# Editing a minibinder against a thioredoxin-like fold protein

The target was a thioredoxin-like fold domain-containing protein from Gammaproteobacteria: MISQLITVIGFIAMSFSADASSISEEPKFSQPDSRSWVVMVTQPDCSFCVRLEKEILQPLRASGEFREKIRFTTVDIGIAAPLTDFDGTKTTTVAFASRYEGFGTPTLLFLSPRGDPLAPPKYGVPDIIDFYAYEIEETIRNLPPAN

The starting design was a 74-residue minibinder: SRLKRLIKEMMEEFVALWKEVKKGDRGKYPEVKRELKKLEKRVEKAKAKPGSSEYRFLEKLLKHIRKLIRKVEQ

Predicted structure:
């Protein structure tokens, strides 16, 4: 019993060190940062989400064009996973997306550092996805400066 | 800007022609081809700074126009 607890405590402490490392990377939305957000609402088995990420969002991130203005992330609504909100309160991925009218996938949300909507959501993809990159870039370019 | 407005107009015109082809009415293909050829020339003459998002968009638009021209010619 005691030797098992010591071994488990030691293993937990090592896991705790890894978790402490993860904890030092505070939940993304509540971290102090002046950059705005581009959030893709996604779910498992969403083929257009995969295409949007691979064909548009990954190249846009890799270009670095907007690295000083925005951050990119995803919110998966396939299950109601835990999520820390902008104000540090606990919510879920589904509740978070619902609050921003992100009811389908893919949906792009454009949010301030404090979580205020900066542009209307972009639902789905256009008929010709290759043109969507320009629309997304123009939306980002026209976002107000973060306060 | 004038270029951003022109790009929006050309994109919308292409999407409309693309939708006409998607309907499958081959009797419309000669007219669609004529409009695609005119649009192709407008895109080729549009000037954008190399490396800009406008430049990248115009390159993609031109490829799509040419692909659709080939489709309506078959």
């Amino acid at each position: 019993m005691i030797s098992q607890l010591i071994t488990v405590i030691g293993f937990i402490a090592m896991s705790f060190s890894a978790d402490a490392s993860s904890i030092s990377e505070e939940p993304k939305f509540s971290q102090p940062d002046s950059r705005s957000w581009v959030v893709m609402v996604t779910q498992p088995d969403c083929s257009f989400c995969v295409r949007l990420e691979k064909e548009i969002l990954q190249p846009l991130r890799a270009s670095g064009e907007f690295r000083e203005k925005i951050r990119f992330t995803t919110v998966d609504i396939g299950i109601a996973a835990p999520l820390t909100d902008f104000d540090g309160t606990k919510t879920t991925t589904v509740a978070f997306a619902s609050r921003y009218e992100g009811f389908g996938t893919p949906t792009l949300l454009f949010l301030s550092p404090r979580g205020d909507p900066l542009a209307p959501p972009k639902y789905g993809v256009p008929d010709i996805i290759d043109f969507y990159a320009y629309e997304i870039e123009e939306t980002i370019r026209n976002l107000p400066p973060a306060n | 800007s004038r270029l951003k407005r022109l790009i929006k107009e050309m994109m919308e015109e292409f999407v409309a022609l693309w939708k006409e082809v998607k309907k499958g009415d081959r009797g419309k293909y000669p007219e669609v081809k004529r409009e695609l050829k005119k649009l192709e020339k407008r895109v080729e003459k549009a000037k954008a700074k190399p490396g800009s998002s406008e430049y990248r968009f115009l390159e993609k638009l031109l490829k799509h126009i040419r692909k659709l021209i080939r489709k309506v010619e078959q």

The site on the target combined loop residues Asp127 and Ile128 with helical residues Asp130, Phe131, Tyr134, Glu135, Glu138 and Arg141, setting hydrophobic side chains among mostly acidic neighbours. The binder faced it with helices 1 and 3. All structures and outcomes described here were computed, not measured. Each design was made by editing the binder that was then the running best, and was compared with it.

## 1. Lys19Glu

Binder Lys19, on helix 1, formed a salt bridge with target Asp127. For the Lys19Glu variant, the predicted strength of binding grew, and it became the running best. Glu19 made no lasting contact, but binder Lys22 took up the bridge to Asp127, perhaps from a better position.

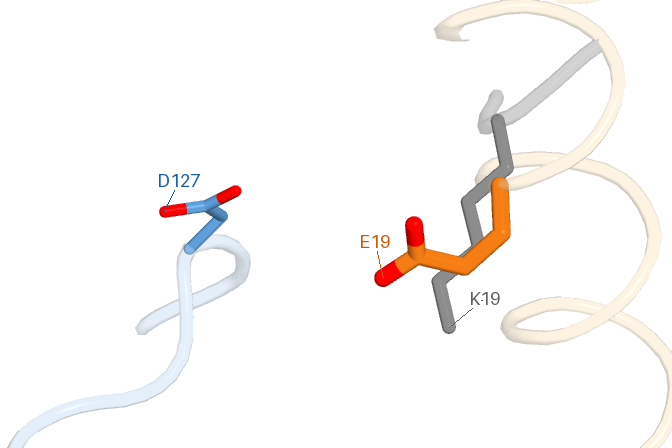
Lys19Glu is shown near target Asp127, with the old side chain gray, the new one orange and the target residue blue. Dashes in these pictures mark polar contacts in a single prediction; the text goes by what most predictions agree on, which may be fewer bonds.

## 2. Phe14His + Lys67Leu

Binder Phe14, on helix 1, rested against target Ile128 and Phe131, while Lys67 on helix 3 had no regular partner. With Phe14His + Lys67Leu, the binder was predicted to bind far less avidly, and the edits were dropped. No reliable complex emerged. Polar histidine probably suited the hydrophobic patch poorly, although neither edit was tested alone.

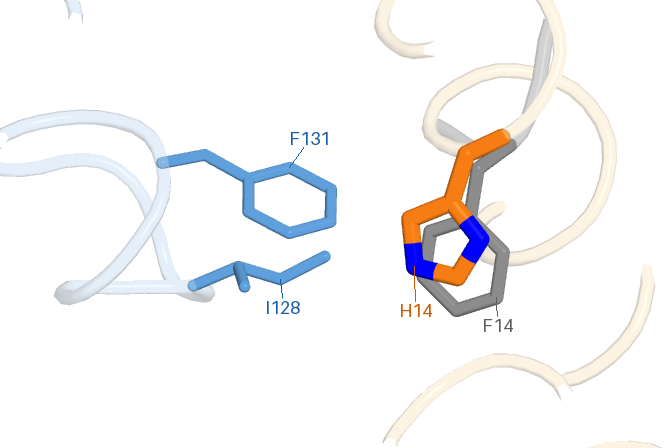
Phe14His is overlaid on the earlier design's pose beside target Ile128 and Phe131.

## 3. Lys60Gly + Leu61Gln

On binder helix 3, Lys60 touched target Asp130 and Leu61 touched target Phe131. Consider Lys60Gly + Leu61Gln, which greatly worsened predicted binding and was discarded. The binder's placement became uncertain. Glycine may have destabilized the helix, and glutamine may have left the aromatic ring without a nonpolar partner.

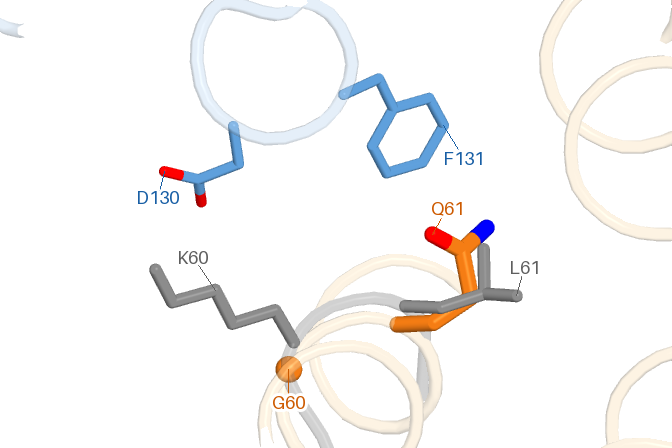
Lys60Gly + Leu61Gln is overlaid on the earlier design's pose beside target Asp130 and Phe131.

## 4. Met11Asp + Leu61Tyr

Met11 on binder helix 1 lay against target Phe131 and Glu135, and binder Leu61 also met Phe131. For the Met11Asp + Leu61Tyr variant, computed binding strength shrank sharply, leaving the running best unchanged. No dependable pose was found. Aspartate could have repelled Glu135, while tyrosine's hydroxyl may have been costly to bury.

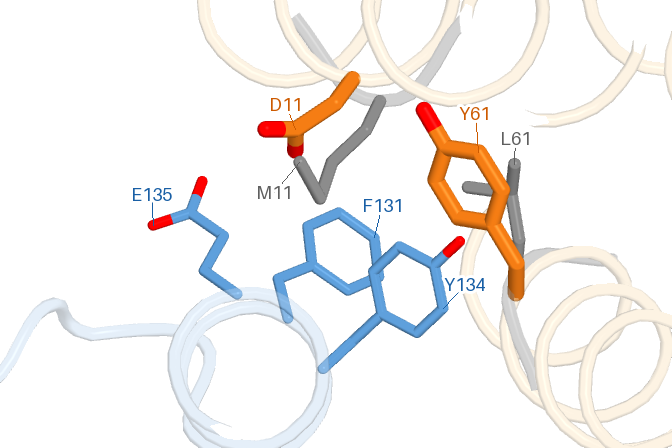
Met11Asp + Leu61Tyr is overlaid on the earlier design's pose beside target Phe131, Tyr134 and Glu135.

## 5. Met11Leu + Lys60Arg

Binder Met11 contacted target Phe131 and Glu135, and binder Lys60 contacted target Asp130. With Met11Leu + Lys60Arg, the binder was expected to bind much less avidly, and the pair was rejected. The modelled complex was unreliable. Both edits preserved chemical class, suggesting that shape mattered at one or both positions.

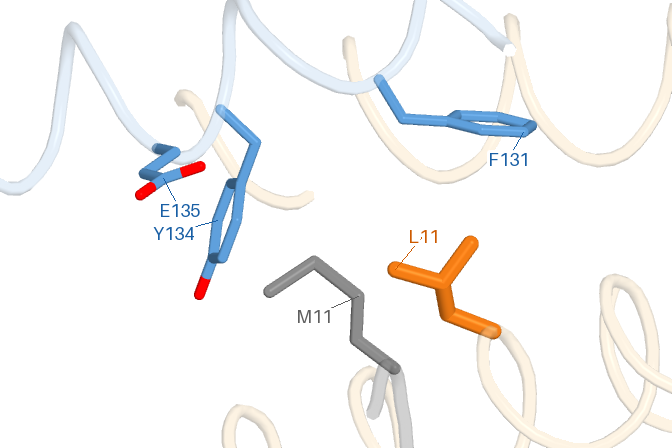
Met11Leu is shown with target Phe131, Tyr134 and Glu135.

## 6. Met11Arg + Phe57Tyr

Phe57 on binder helix 3 leaned on target Phe131 and Tyr134, sharing Phe131 with binder Met11. Consider Met11Arg + Phe57Tyr, which severely weakened modelled binding and was set aside. No clear binding mode remained, possibly because both edits brought polar groups into a largely hydrophobic contact.

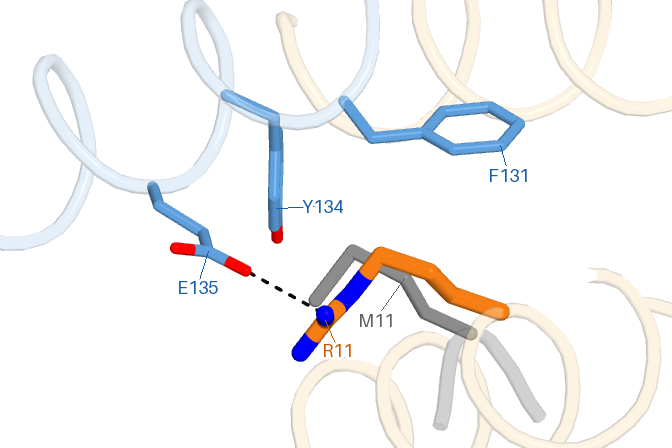
Met11Arg is shown with target Phe131, Tyr134 and Glu135.

## 7. Ser53Arg + Glu54Asp

Ser53, in a binder loop, grazed target Tyr134, Glu138 and Arg141, while binder Glu54 sat near the similarly charged Glu138. For the Ser53Arg + Glu54Asp variant, predicted binding strength grew, giving a new running best.

Arg53 formed a salt bridge with target Glu65 and touched Arg141 despite their shared charge. Asp54 remained near Glu138 but hydrogen-bonded to Tyr134, which binder Met11 now also reached. Binder Arg56 no longer lay close to Arg141. Either edit could have supplied the gain.

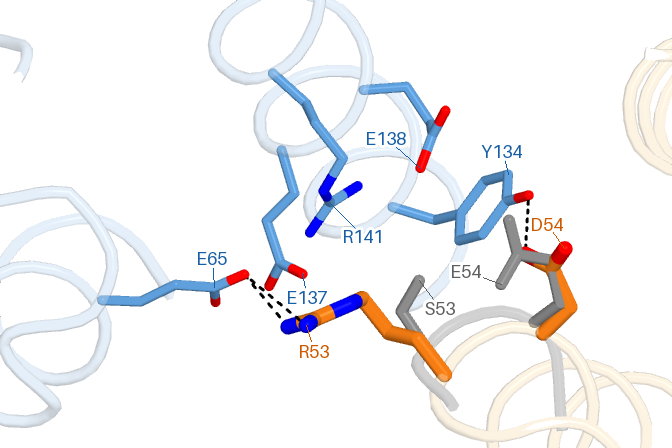
Ser53Arg + Glu54Asp is shown with target Glu65, Tyr134, Glu137, Glu138 and Arg141.

## 8. Lys4Gly + Phe14Leu

On binder helix 1, Lys4 formed a salt bridge with target Glu138, and Phe14 covered target Ile128 and Phe131. With Lys4Gly + Phe14Leu, the binder was predicted to bind far less avidly, and neither edit was kept. It could not be placed reliably, perhaps through losing the charge pair, the broad aromatic face or both.

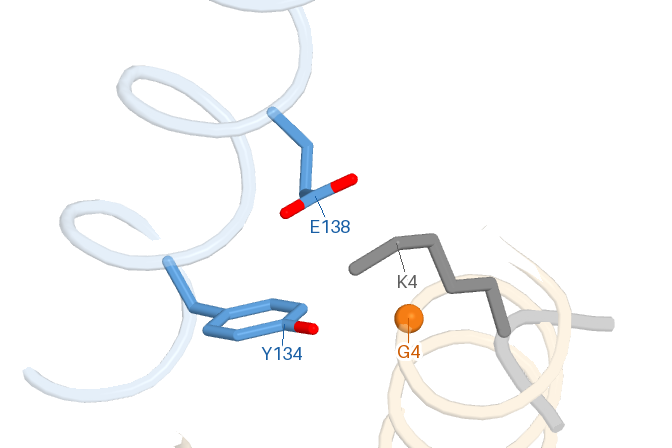
Lys4Gly is shown with target Tyr134 and Glu138.

## 9. Ile7Val + Asp54Glu

Binder Ile7, on helix 1, pressed against target Tyr134, to which binder Asp54 hydrogen-bonded. Consider Ile7Val + Asp54Glu, which greatly worsened computed binding and was dropped. Val7 still touched Tyr134 and binder Arg53 joined it, but the hydrogen bond and binder Met11's contact with that ring disappeared. The shorter acid may have fitted better, although valine's smaller size could also have mattered.

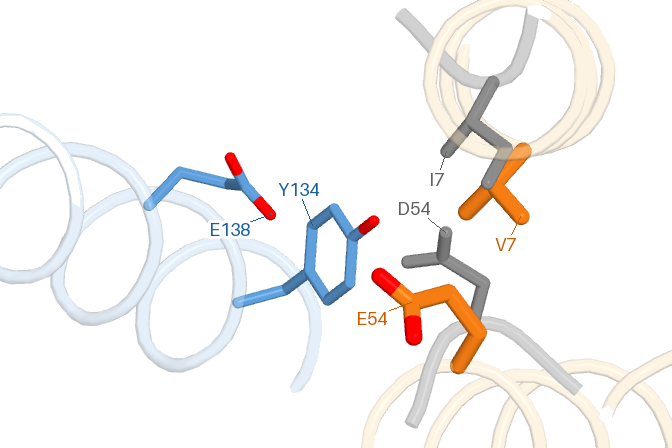
Ile7Val + Asp54Glu is shown with target Tyr134 and Glu138.

## 10. Lys4Asn + His64Leu

Binder Lys4 paired with target Glu138, while His64 on helix 3 touched target Ile128 and Phe131 and hydrogen-bonded to Asp130. For the Lys4Asn + His64Leu variant, predicted binding strength shrank steeply, so the running best stood. No trustworthy complex resulted, plausibly because two target acids lost their partners together.

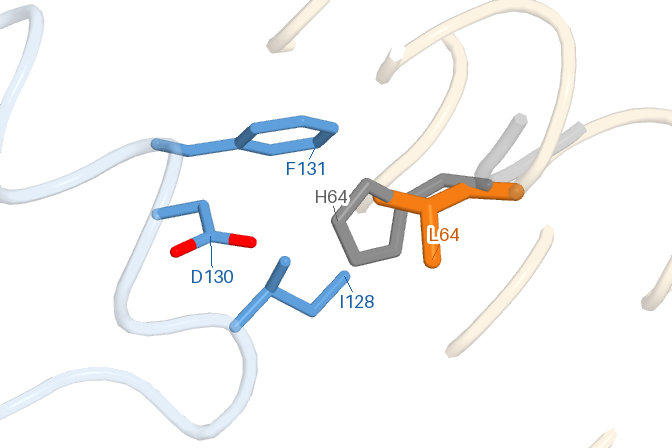
His64Leu is shown with target Ile128, Asp130 and Phe131.

## 11. Ile7Ser + Glu19His

Binder Ile7 contacted target Tyr134, and binder Glu19 now lay near the likewise negative target Asp127. With Ile7Ser + Glu19His, the binder was expected to bind much less avidly, and the design was discarded. Its pose was uncertain. Small, polar serine may have covered Tyr134 poorly, though histidine's contribution could not be separated.

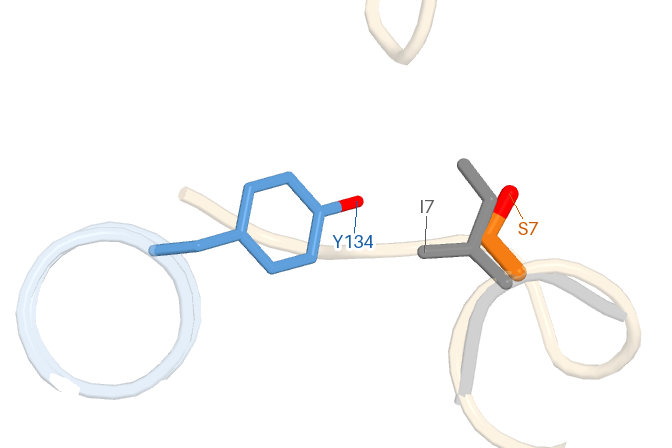
Ile7Ser is overlaid on the earlier design's pose beside target Tyr134.

## 12. Val15Trp + Leu61Ile

Binder Val15 and Leu61 met target Phe131 from different helices. Consider Val15Trp + Leu61Ile, which worsened predicted binding and was not retained. Both new residues touched Phe131, and Trp15 also reached target Pro126 and Ile128. These contacts did not explain the decline.

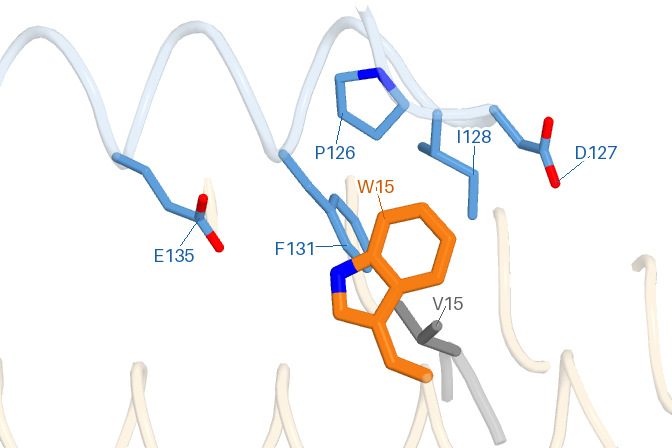
Val15Trp is shown with target Pro126, Asp127, Ile128, Phe131 and Glu135.

## 13. Lys22Met

Binder Lys22, on helix 1, held the salt bridge to target Asp127. For the Lys22Met variant, modelled binding strength shrank greatly, and lysine was retained. Met22 found no consistent partner. Because this lone edit roughly preserved length, the missing positive charge was the likely cause.

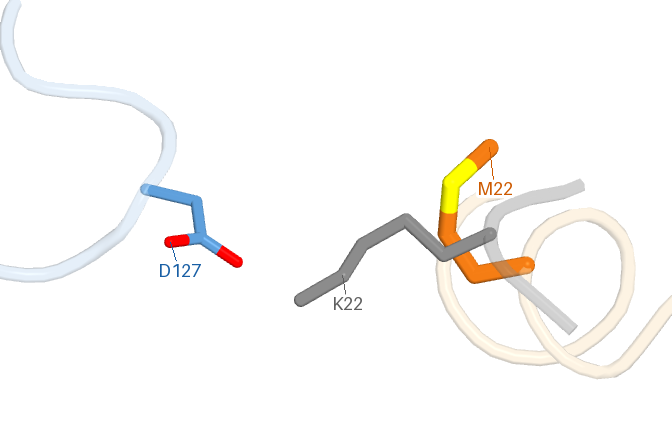
Lys22Met is shown with target Asp127.

## 14. Arg53Ser + Phe57Met

Binder Arg53 engaged target Glu65 and Arg141, while binder Phe57 lay against target Phe131 and Tyr134. With Arg53Ser + Phe57Met, the binder was predicted to bind about as before, and the running best stayed. Ser53 only brushed the target, but Met57 kept both ring contacts. The Glu65 bridge seemed dispensable, unless the edits offset each other.

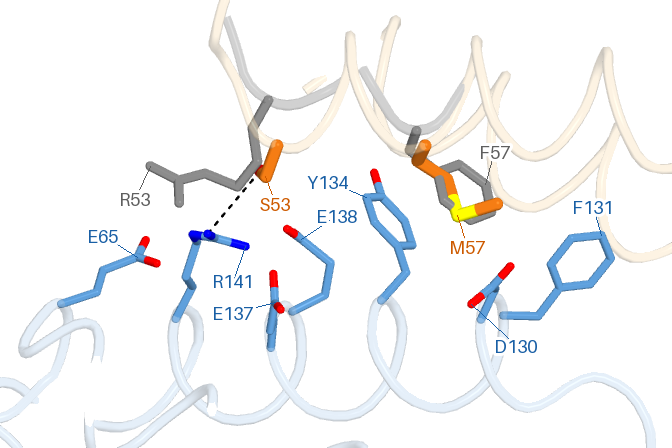
Arg53Ser + Phe57Met is shown with target residues including Glu65, Phe131, Tyr134 and Arg141.

## 15. Lys4His + Phe14Trp

Binder Lys4 bridged to target Glu138, and binder Phe14 met target Ile128 and Phe131. Consider Lys4His + Phe14Trp, which weakened computed binding and was rejected. His4 replaced the salt bridge with a hydrogen bond. Trp14 kept both partners, but binder Trp18 lost contact with Ile128. Weaker charge pairing or crowding could have been responsible.

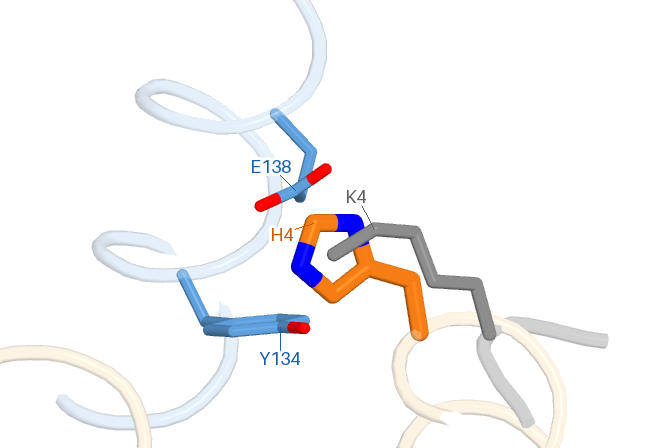
Lys4His is shown with target Tyr134 and Glu138.

## 16. Arg53Ser + Leu61Phe

Binder Arg53 paired with target Glu65 beside the positive Arg141, and binder Leu61 touched target Phe131. For the Arg53Ser + Leu61Phe variant, predicted binding strength grew, making it the running best.

Ser53 made no persistent contact. Phe61 met Phe131, which binder His64 no longer touched, and binder Asp54 settled against target Tyr134. Since Arg53Ser had brought no net gain in design 14, aromatic packing by Phe61 was a plausible explanation, though it was never isolated.

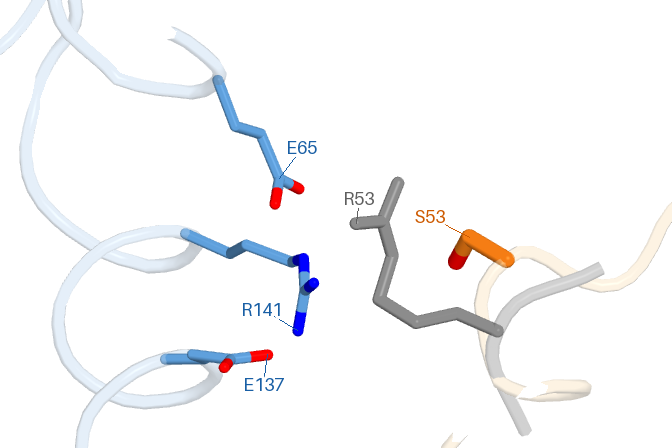
Arg53Ser is shown with target Glu65, Glu137 and Arg141.

## 17. His64Glu

Binder His64 touched and hydrogen-bonded to target Asp130. With His64Glu, the binder was expected to bind less avidly, and histidine was kept. Glu64 placed a negative charge near Asp130, probably exchanging the hydrogen bond for repulsion.

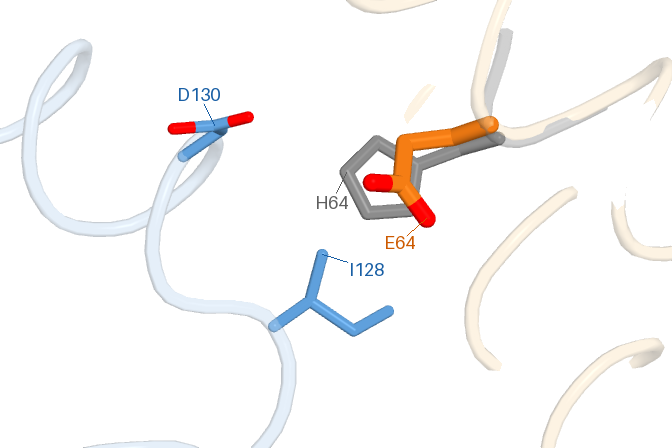
His64Glu is shown with target Ile128 and Asp130.

## What the target wants from a binder

Design 16 was the overall best, with far stronger predicted binding than the start. It carried Lys19Glu + Glu54Asp + Leu61Phe, position 53 having returned to serine.

Its sequence was: SRLKRLIKEMMEEFVALWEEVKKGDRGKYPEVKRELKKLEKRVEKAKAKPGSSDYRFLEKFLKHIRKLIRKVEQ

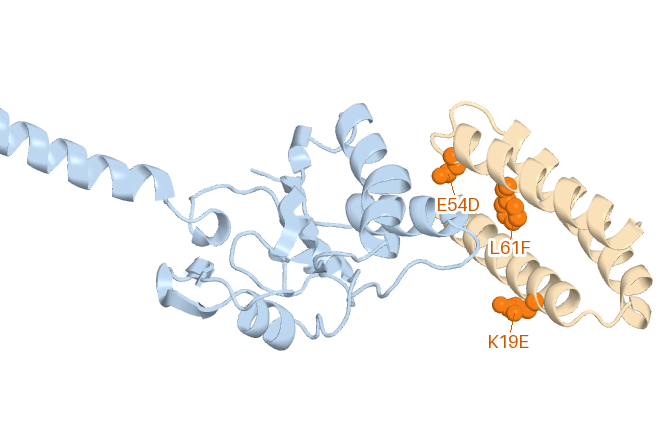
The final complex is shown with the target pale blue, the binder pale orange and side chains differing from the start as orange spheres.

The predictions favored a hydrophobic face over target Ile128, Phe131 and Tyr134, built from binder Ile7, Met11, Phe14, Val15, Trp18, Phe57 and Phe61. Methionine appeared tolerable at position 57, whereas every design altering position 7, 11 or 14 lost ground, always alongside another edit.

Around that face, they favored partners for the target's polar groups: binder Lys22 for Asp127, His64 for Asp130, Lys4 for Glu138 and the short Asp54 for Tyr134. Single edits gave the clearest support to a positive charge at binder position 22, histidine over glutamate at 64, and glutamate over lysine at 19.

The predictions argued against removing the charge at 22 or placing an acid opposite target Asp130. Less directly, they disfavored polar residues in the hydrophobic face, glycine in the contacting helices and bulky tryptophan at binder position 14 or 15.